# Substitutions in a minibinder against a DUF2849 domain-containing protein

An arginine on one of the target's helices stood out at this site, where both helices of the starting binder met it. The target was a DUF2849 domain-containing protein from Alphaproteobacteria, and the binder was a 66-residue minibinder. All structures and binding effects described here were predicted by a model, and experiments might show something different.

Target sequence: MAKKLKGDFFYLTANDLKTGSVVYYCNKKWSRQLSQAIKISREELDKYEKIAENYERNCHIISHFFVELDEIGNIRKIRDKIRQTGITFKL

Starting binder sequence: SREDKEELYEDVKEMKAKAKKKFAKEMKAAKAKGGKEGEAEIKQLKKGYKNFKAYFKSLEKNADAL

Backbone model:
Amino acid sequence: MAKKLKGDFFYLTANDLKTGSVVYYCNKKWSRQLSQAIKISREELDKYEKIAENYERNCHIISHFFVELDEIGNIRKIRDKIRQTGITFKL
Amino acid sequence: SREDKEELYEDVKEMKAKAKKKFAKEMKAAKAKGGKEGEAEIKQLKKGYKNFKAYFKSLEKNADAL
């Protein structure tokens, strides 16, 4: 990771291994609904990075990363919005 | 912008490499498990990998629209 994250709040996202769907971390589970994502503070990033690493190591998810949010809680970067809008699948 | 498009394509390239490694690892474990449970896992993994390839194509399509 070459870039520093901007802003004070983030979502933790990845792709679910079984379905390929974009998912967001919430209360000890991963949800396809952005509205259920927990808002992670900058001070919590190290904690959630370790949580994501365990899920990825156990092959529940792949390609985890933090999505930068703006001051009102919207996704900051167009790149991240596009990753969110990829095709989702049932199962 | 063109920079956003290039970043998205690089992200997709990295995701493809990660997905290939992860599905290979999970496929190996499912084959070693064997039996009806292993066969069901293999079928599910093949479907999941197909889904990831479709997801990557959709991202590339959206990147082209930038």
């Amino acid at each position: 990771m070459a870039k520093k994250l901007k802003g004070d709040f983030f979502y933790l996202t990845a792709n679910d291994l079984k379905t390929g769907s974009v998912v967001y971390y919430c209360n000890k589970k991963w949800s396809r609904q952005l509205s259920q994502a927990i808002k992670i503070s900058r001070e919590e990033l190290d904690k959630y990075e370790k949580i994501a690493e365990n899920y990825e190591r156990n092959c529940h998810i792949i390609s985890h990363f933090f999505v930068e949010l703006d001051e009102i809680g919207n996704i900051r970067k167009i790149r991240d919005k596009i990753r969110q809008t990829g095709i989702t699948f049932k199962l | 912008s063109r920079e956003d498009k290039e970043e998205l394509y690089e992200d997709v390239k990295e995701m493809k490499a990660k997905a290939k490694k992860k599905f290979a690892k999970e496929m190996k474990a499912a084959k070693a498990k064997g039996g009806k449970e292993g066969e069901a896992e293999i079928k599910q993994l093949k479907k999941g990998y197909k889904n990831f390839k479709a997801y990557f194509k959709s991202l590339e399509k959206n990147a082209d629209a930038l």

That arginine, Arg83, lay beside target Arg79 and Ile82, while target loops around Leu17, Ile62 and Phe89 formed much of the remaining site. Each trial altered the binder that was the running best at the time, beginning with the starting design.

## 1. p.Glu7Arg + p.Leu59Val

Glu7, in the binder's first helix, formed a salt bridge with target Arg79, and Leu59, in its second, rested against target Ile82 and Arg83. With arginine and valine in their places, the variant scored above the start and became the running best.

Arg7 lay against target Arg79 despite their like charges, Val59 only grazed the target, and binder Lys18 gained contact with target Ile62. These contacts did not readily explain the gain, and neither substitution could be credited alone.

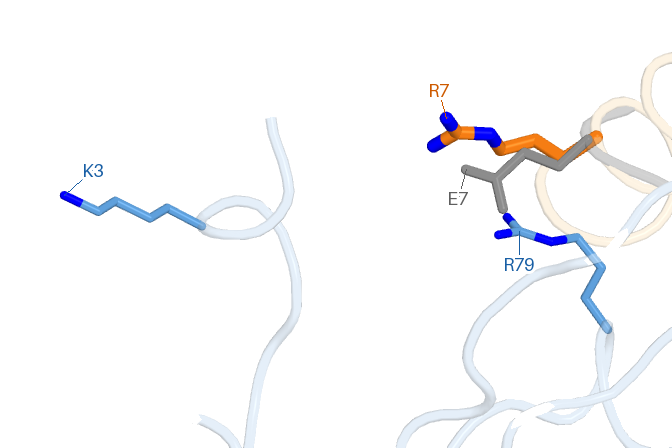
Substitution p.Glu7Arg, with the old side chain in gray, the new one in orange, and target Lys3 and Arg79 in blue. Here and below, any dashes link polar atoms that lie close in one sampled model; only those that persist from model to model count as bonds in the text.

## 2. p.Lys21Ile

Binder Lys21, in the first helix, had no lasting contact with the target. Isoleucine there was predicted to boost binding and was carried forward. It made no steady contact either, and binder Lys25 lost its packing against target Cys59. The interface offered no explanation, though an effect on the binder's own fold was possible.

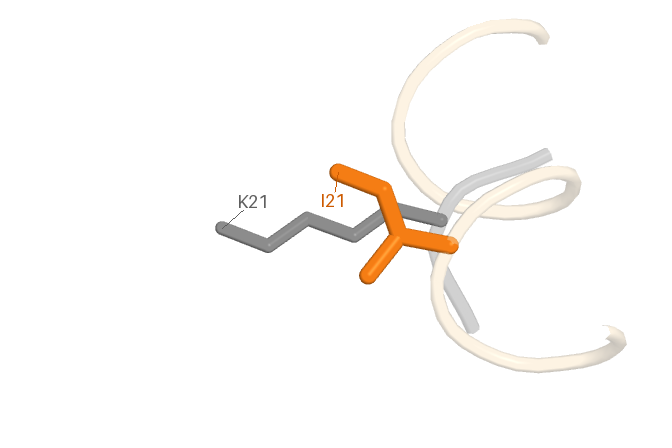
Substitution p.Lys21Ile, with no target residue near enough to draw.

## 3. p.Lys25Arg

One turn along, binder Lys25 only brushed target Arg57 and Cys59. The arginine variant scored level with the running best and was not kept. Arg25 hydrogen-bonded to the backbone of target Arg57 and leaned on Cys59, so added contact at this spot seemed to be worth little.

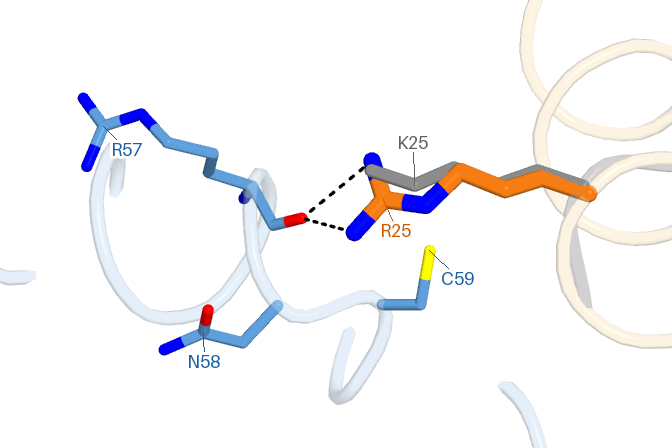
Substitution p.Lys25Arg beside target Arg57, Asn58 and Cys59.

## 4. p.Gln44Trp

Gln44, in the binder's second helix, hydrogen-bonded to the backbone of target Lys18. Tryptophan was predicted to diminish binding sharply and was dropped. The binder could no longer be placed reliably on the target. The bulky ring may have crowded the target loop while giving up the amide's hydrogen bond.

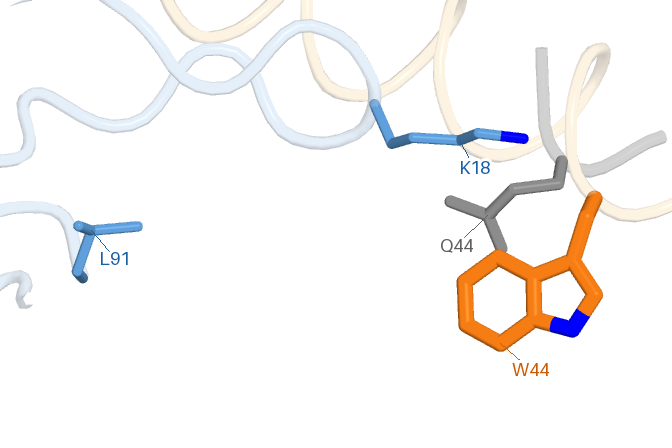
Substitution p.Gln44Trp with target Lys18 and Leu91.

## 5. p.Phe23Ile

Binder Phe23, in the first helix, lay against target Leu17. With isoleucine instead, the design scored above the running best and replaced it.

Ile23 kept that contact. Elsewhere, binder Asn62 gained packing against target Ile82, while binder Asn51 and Phe52 lost theirs against target Thr19 and Asp16, respectively. A smaller, branched hydrophobic side chain perhaps let the helices settle more comfortably around the leucine.

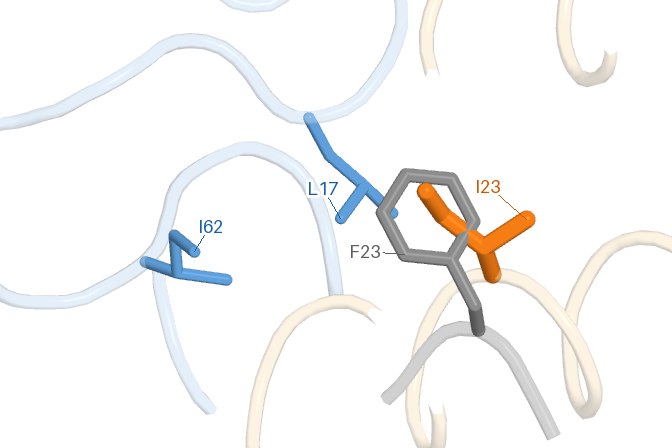
Substitution p.Phe23Ile near target Leu17 and Ile62.

## 6. p.Leu8Phe

Leu8, early in the binder's first helix, nestled among target Arg79, Ile82 and Arg83. The phenylalanine variant scored far below the running best and was set aside. No dependable bound arrangement emerged. Arginine stems can form hydrophobic walls, and the recess here probably accommodated leucine better than a larger, rigid ring.

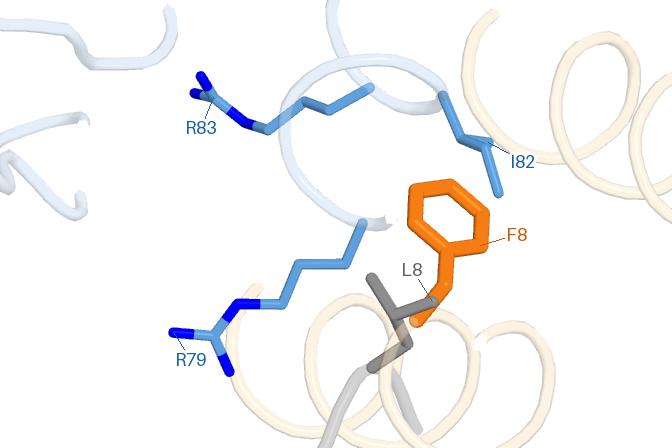
Substitution p.Leu8Phe among target Arg79, Ile82 and Arg83.

## 7. p.Lys22Ile

Binder Lys22, in the first helix, ran along target Leu17, Cys59 and Ile62 and hydrogen-bonded to the backbone of Glu56. Exchanging it for isoleucine was predicted to diminish binding, so lysine stayed.

Ile22 retained the packing but not the hydrogen bond, and binder Tyr55 lost touch with target Phe89. Lysine apparently served twice over, with a nonpolar stem for packing and an amino tip for bonding.

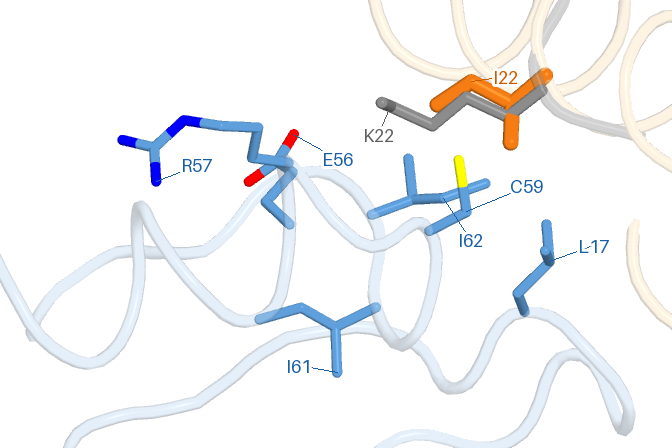
Substitution p.Lys22Ile with target residues including Leu17, Glu56, Cys59 and Ile62.

## 8. p.Phe52His

Phe52, in the binder's second helix, sat against target Asn15, Leu17, Gly20 and Ile62. Histidine was predicted to boost binding and entered the running best.

His52 still touched target Leu17, Gly20 and Ile62, and it added hydrogen bonds to the backbone of Asp16 and Leu17. Binder Asp4 also gained packing against target Arg79. The likely advantage was a ring that could fill the space while satisfying the loop's polar backbone groups.

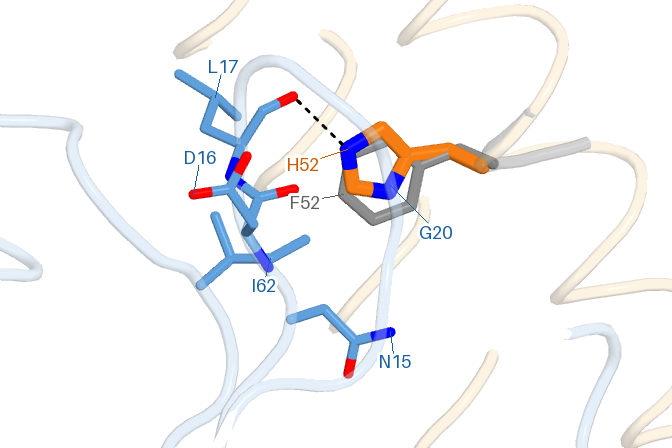
Substitution p.Phe52His beside target Asn15, Asp16, Leu17, Gly20 and Ile62.

## 9. p.His52Gln

Glutamine replaced binder His52, which had bonded to the backbone of target Asp16 and Leu17. The result scored far below the running best, and histidine remained.

Gln52 contacted target Asn15, Gly20 and Ile62 without making those bonds, and binder Asp4 and Lys18 lost some packing. Polarity alone seemed insufficient, perhaps because a flexible amide could not reproduce the ring's geometry.

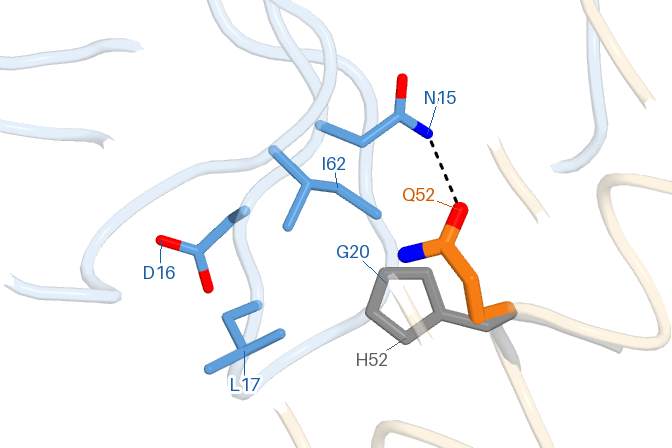
Substitution p.His52Gln with target Asn15, Asp16, Leu17, Gly20 and Ile62.

## 10. p.Leu8Asp + p.Lys22Glu

Acidic residues replaced binder Leu8, which sat among target Arg79, Ile82 and Arg83, and binder Lys22, which reached past target Ile62 to the Glu56 backbone. Together they were predicted to diminish binding greatly, and neither was kept.

The modelled complex was too uncertain to read. Aspartate may have removed needed hydrophobic bulk, and glutamate could not donate lysine's hydrogen bond, but their shares of the loss were unknown.

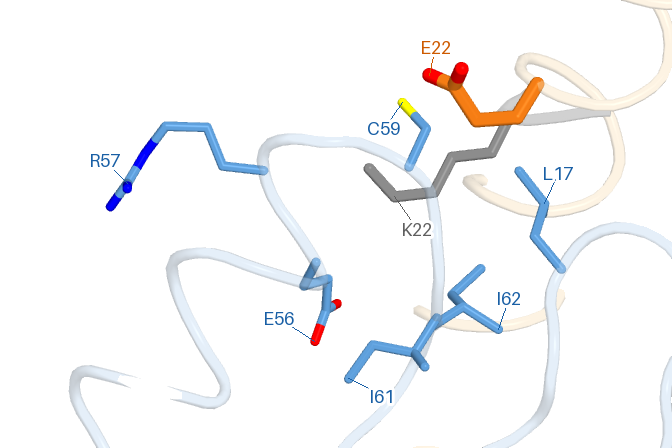
Substitution p.Lys22Glu with target residues including Leu17, Glu56, Cys59 and Ile62.

## 11. p.Asn51His

Binder Asn51, in the second helix, hydrogen-bonded to the backbone of target Thr19 and touched Phe89. Histidine left predicted binding about the same and was not adopted. His51 traded target Phe89 for Ser21 but preserved the backbone bond, which may explain why it was tolerated.

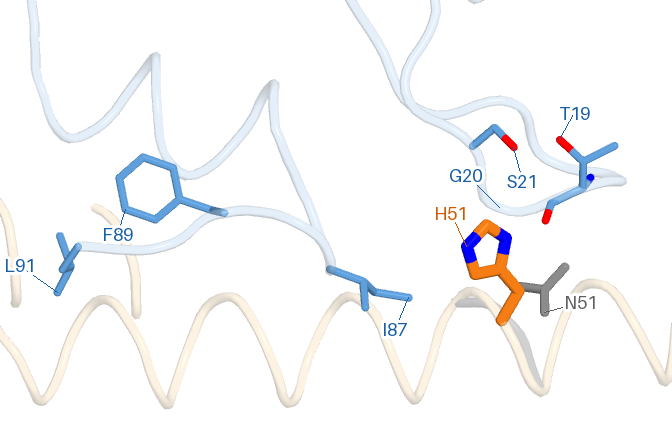
Substitution p.Asn51His with target residues including Thr19, Ser21 and Phe89.

## 12. p.Gly48Asn

Gly48, also in the binder's second helix, skimmed target Lys18, Thr19 and Gly20. The asparagine variant scored far below the running best and was discarded.

Asn48 pressed against target Lys18, while binder Asp4, Lys18 and Lys22 all lost packing contacts. A side chain at this close approach may have nudged the whole binder out of position.

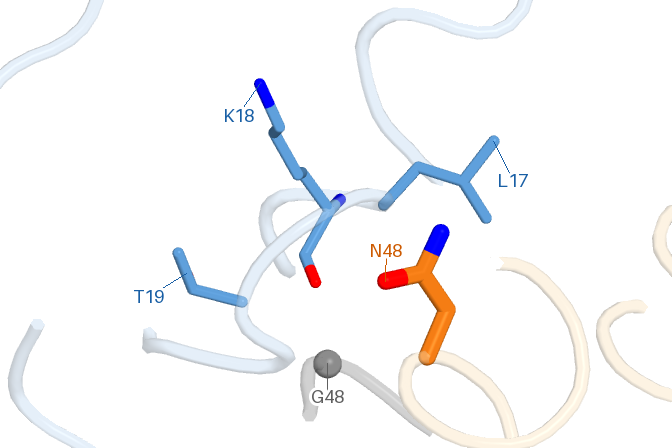
Substitution p.Gly48Asn near target Leu17, Lys18 and Thr19.

## 13. p.Ile23Trp

Binder Ile23 rested on target Leu17. Enlarging it to tryptophan was predicted to diminish binding, so isoleucine was retained.

Trp23 scarcely met the leucine, and the salt bridge to target Arg79 shifted from binder Asp4 to Asp11. Taken with the earlier phenylalanine, this suggested that aromatic rings fitted here less well than a compact aliphatic group.

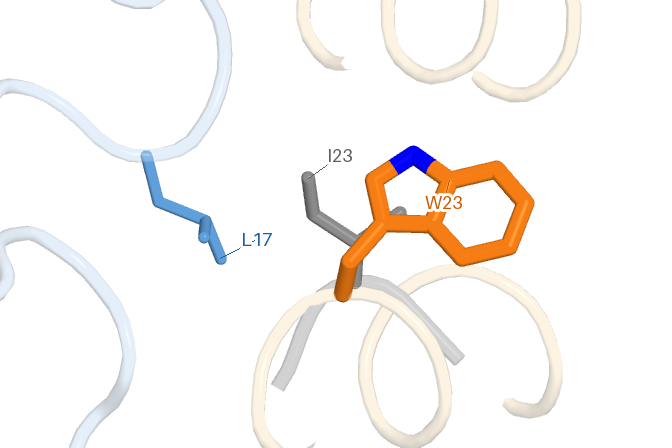
Substitution p.Ile23Trp beside target Leu17.

## 14. p.His52Ser

Serine took the place of binder His52, whose ring had bonded to the target loop and covered its Leu17 and Gly20. This design scored far below the running best and went no further. Ser52 made only glancing contact with target Gly20, and it was probably too short to supply either the packing or the backbone bonds.

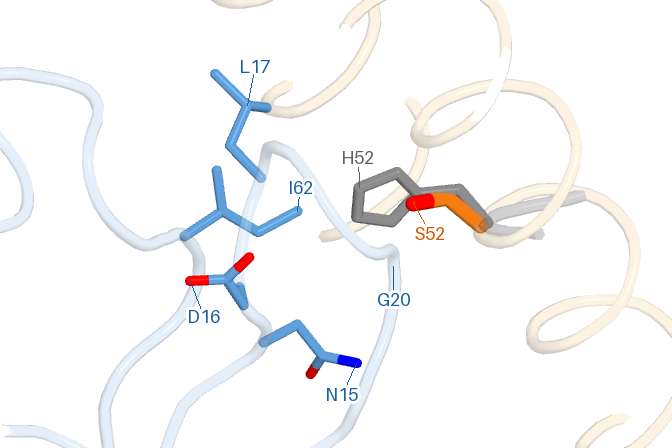
Substitution p.His52Ser among target Asn15, Asp16, Leu17, Gly20 and Ile62.

## 15. p.Met15Asp

Met15, midway along the binder's first helix, lay against target Ser63 and Arg83. Aspartate was predicted to diminish binding severely, and methionine stayed. The variant had no trustworthy placement on the target. Even beside an arginine, a short carboxylate was presumably a poor replacement for a long nonpolar chain.

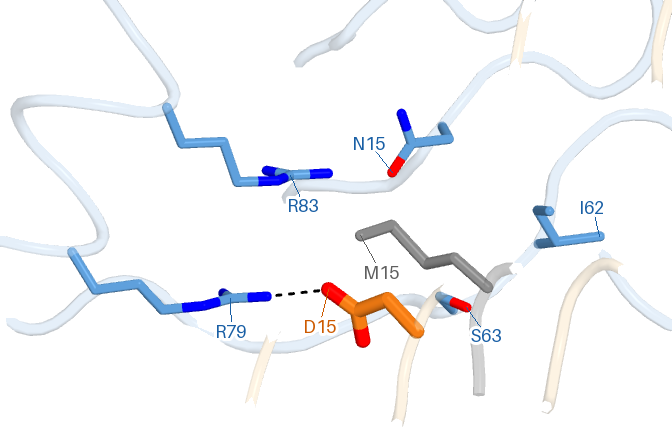
Substitution p.Met15Asp with target residues including Ile62, Ser63 and Arg83.

## 16. p.Asp11Leu

Binder Asp11, a turn earlier, formed a salt bridge with target Arg83. With leucine there, the design scored far below the running best and was not kept. Its position on the target was unresolved, but removing the arginine's charge partner was a plausible cause.

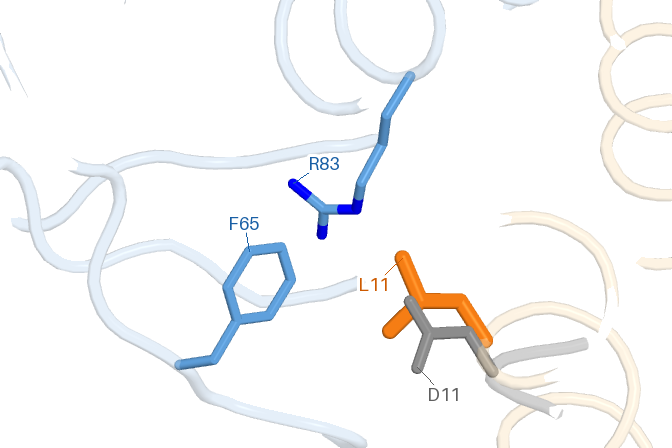
Substitution p.Asp11Leu near target Phe65 and Arg83.

## 17. p.Ala19Gly + p.Leu66Tyr

Ala19, in the binder's first helix, lightly touched target Leu17 and Ile62, and Leu66, at the binder's tail, rested on target Ile82. Changing them to glycine and tyrosine was predicted to diminish binding steeply, and both substitutions were dropped.

No reliable complex was obtained. Glycine could have loosened the helix, or tyrosine could have fitted poorly, and the trial did not separate the two.

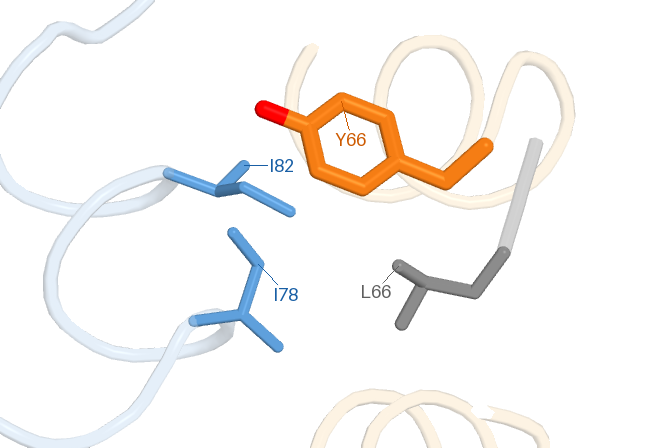
Substitution p.Leu66Tyr beside target Ile78 and Ile82.

## 18. p.Lys18Thr

Binder Lys18, in the first helix, made a salt bridge with target Glu56 and contacted Ile62. The threonine variant scored on a par with the running best, which stayed in place. Thr18 kept the contact with target Ile62 without the salt bridge, suggesting that this charge pair added little, although packing also shifted elsewhere.

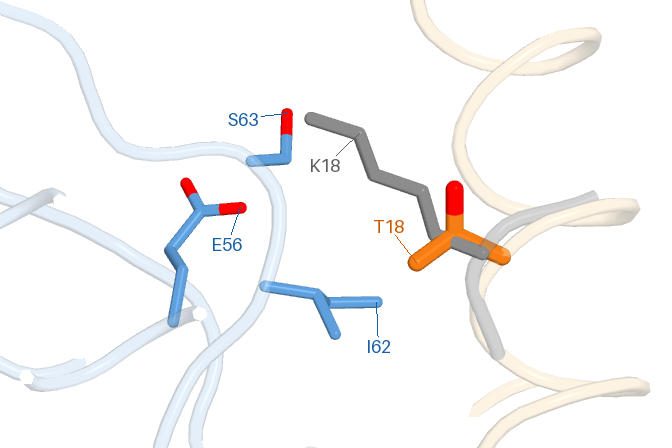
Substitution p.Lys18Thr with target Glu56, Ile62 and Ser63.

## 19. p.Ala54Glu

Ala54, in the binder's second helix, touched target Phe89. Glutamate made no appreciable difference to predicted binding and was not carried forward. Glu54 lay against target Ile87 instead, and binder Tyr55 gained packing against target Arg83. The position was probably open enough for the charge to remain in solvent.

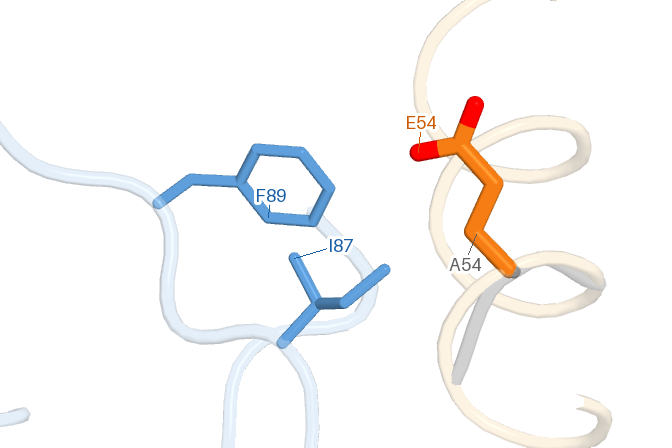
Substitution p.Ala54Glu near target Ile87 and Phe89.

## The overall best design

The best design came from trial 8 and carried p.Glu7Arg + p.Lys21Ile + p.Phe23Ile + p.Phe52His + p.Leu59Val. It scored far above the start, and its interface was predicted with confidence.

Final binder sequence: SREDKERLYEDVKEMKAKAKIKIAKEMKAAKAKGGKEGEAEIKQLKKGYKNHKAYFKSVEKNADAL

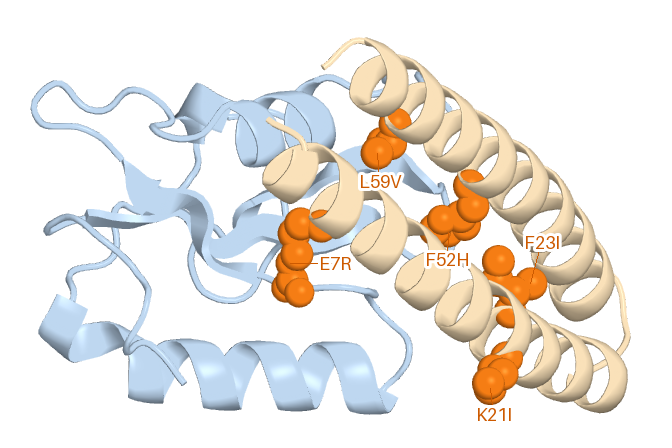
The final complex, with the target in pale blue, the binder in pale orange, and side chains that differ from the start as orange spheres.

## What the predictions favored

Around target Arg79, Ile82 and Arg83, the predictions favored a binder with leucine at position 8, an acidic partner for Arg83 at 11, and a long nonpolar side chain at 15. Binder Tyr55 also hydrogen-bonded to target Arg83, but it was never varied.

Against the target loops, they favored histidine at binder position 52 and lysine at 22, each combining packing with hydrogen bonding to the target backbone. A compact hydrophobic residue suited position 23, and glycine at 48 and glutamine at 44 were preferred to the larger residues tried. Positions 18, 25, 51 and 54 each tolerated a replacement without gain.

The predictions argued against aromatic bulk at binder positions 8, 23 and 44, asparagine at 48, aspartate at 15, and glutamine or serine at 52. They also disfavored trading the charged residues at 11 and 22 for purely hydrophobic ones.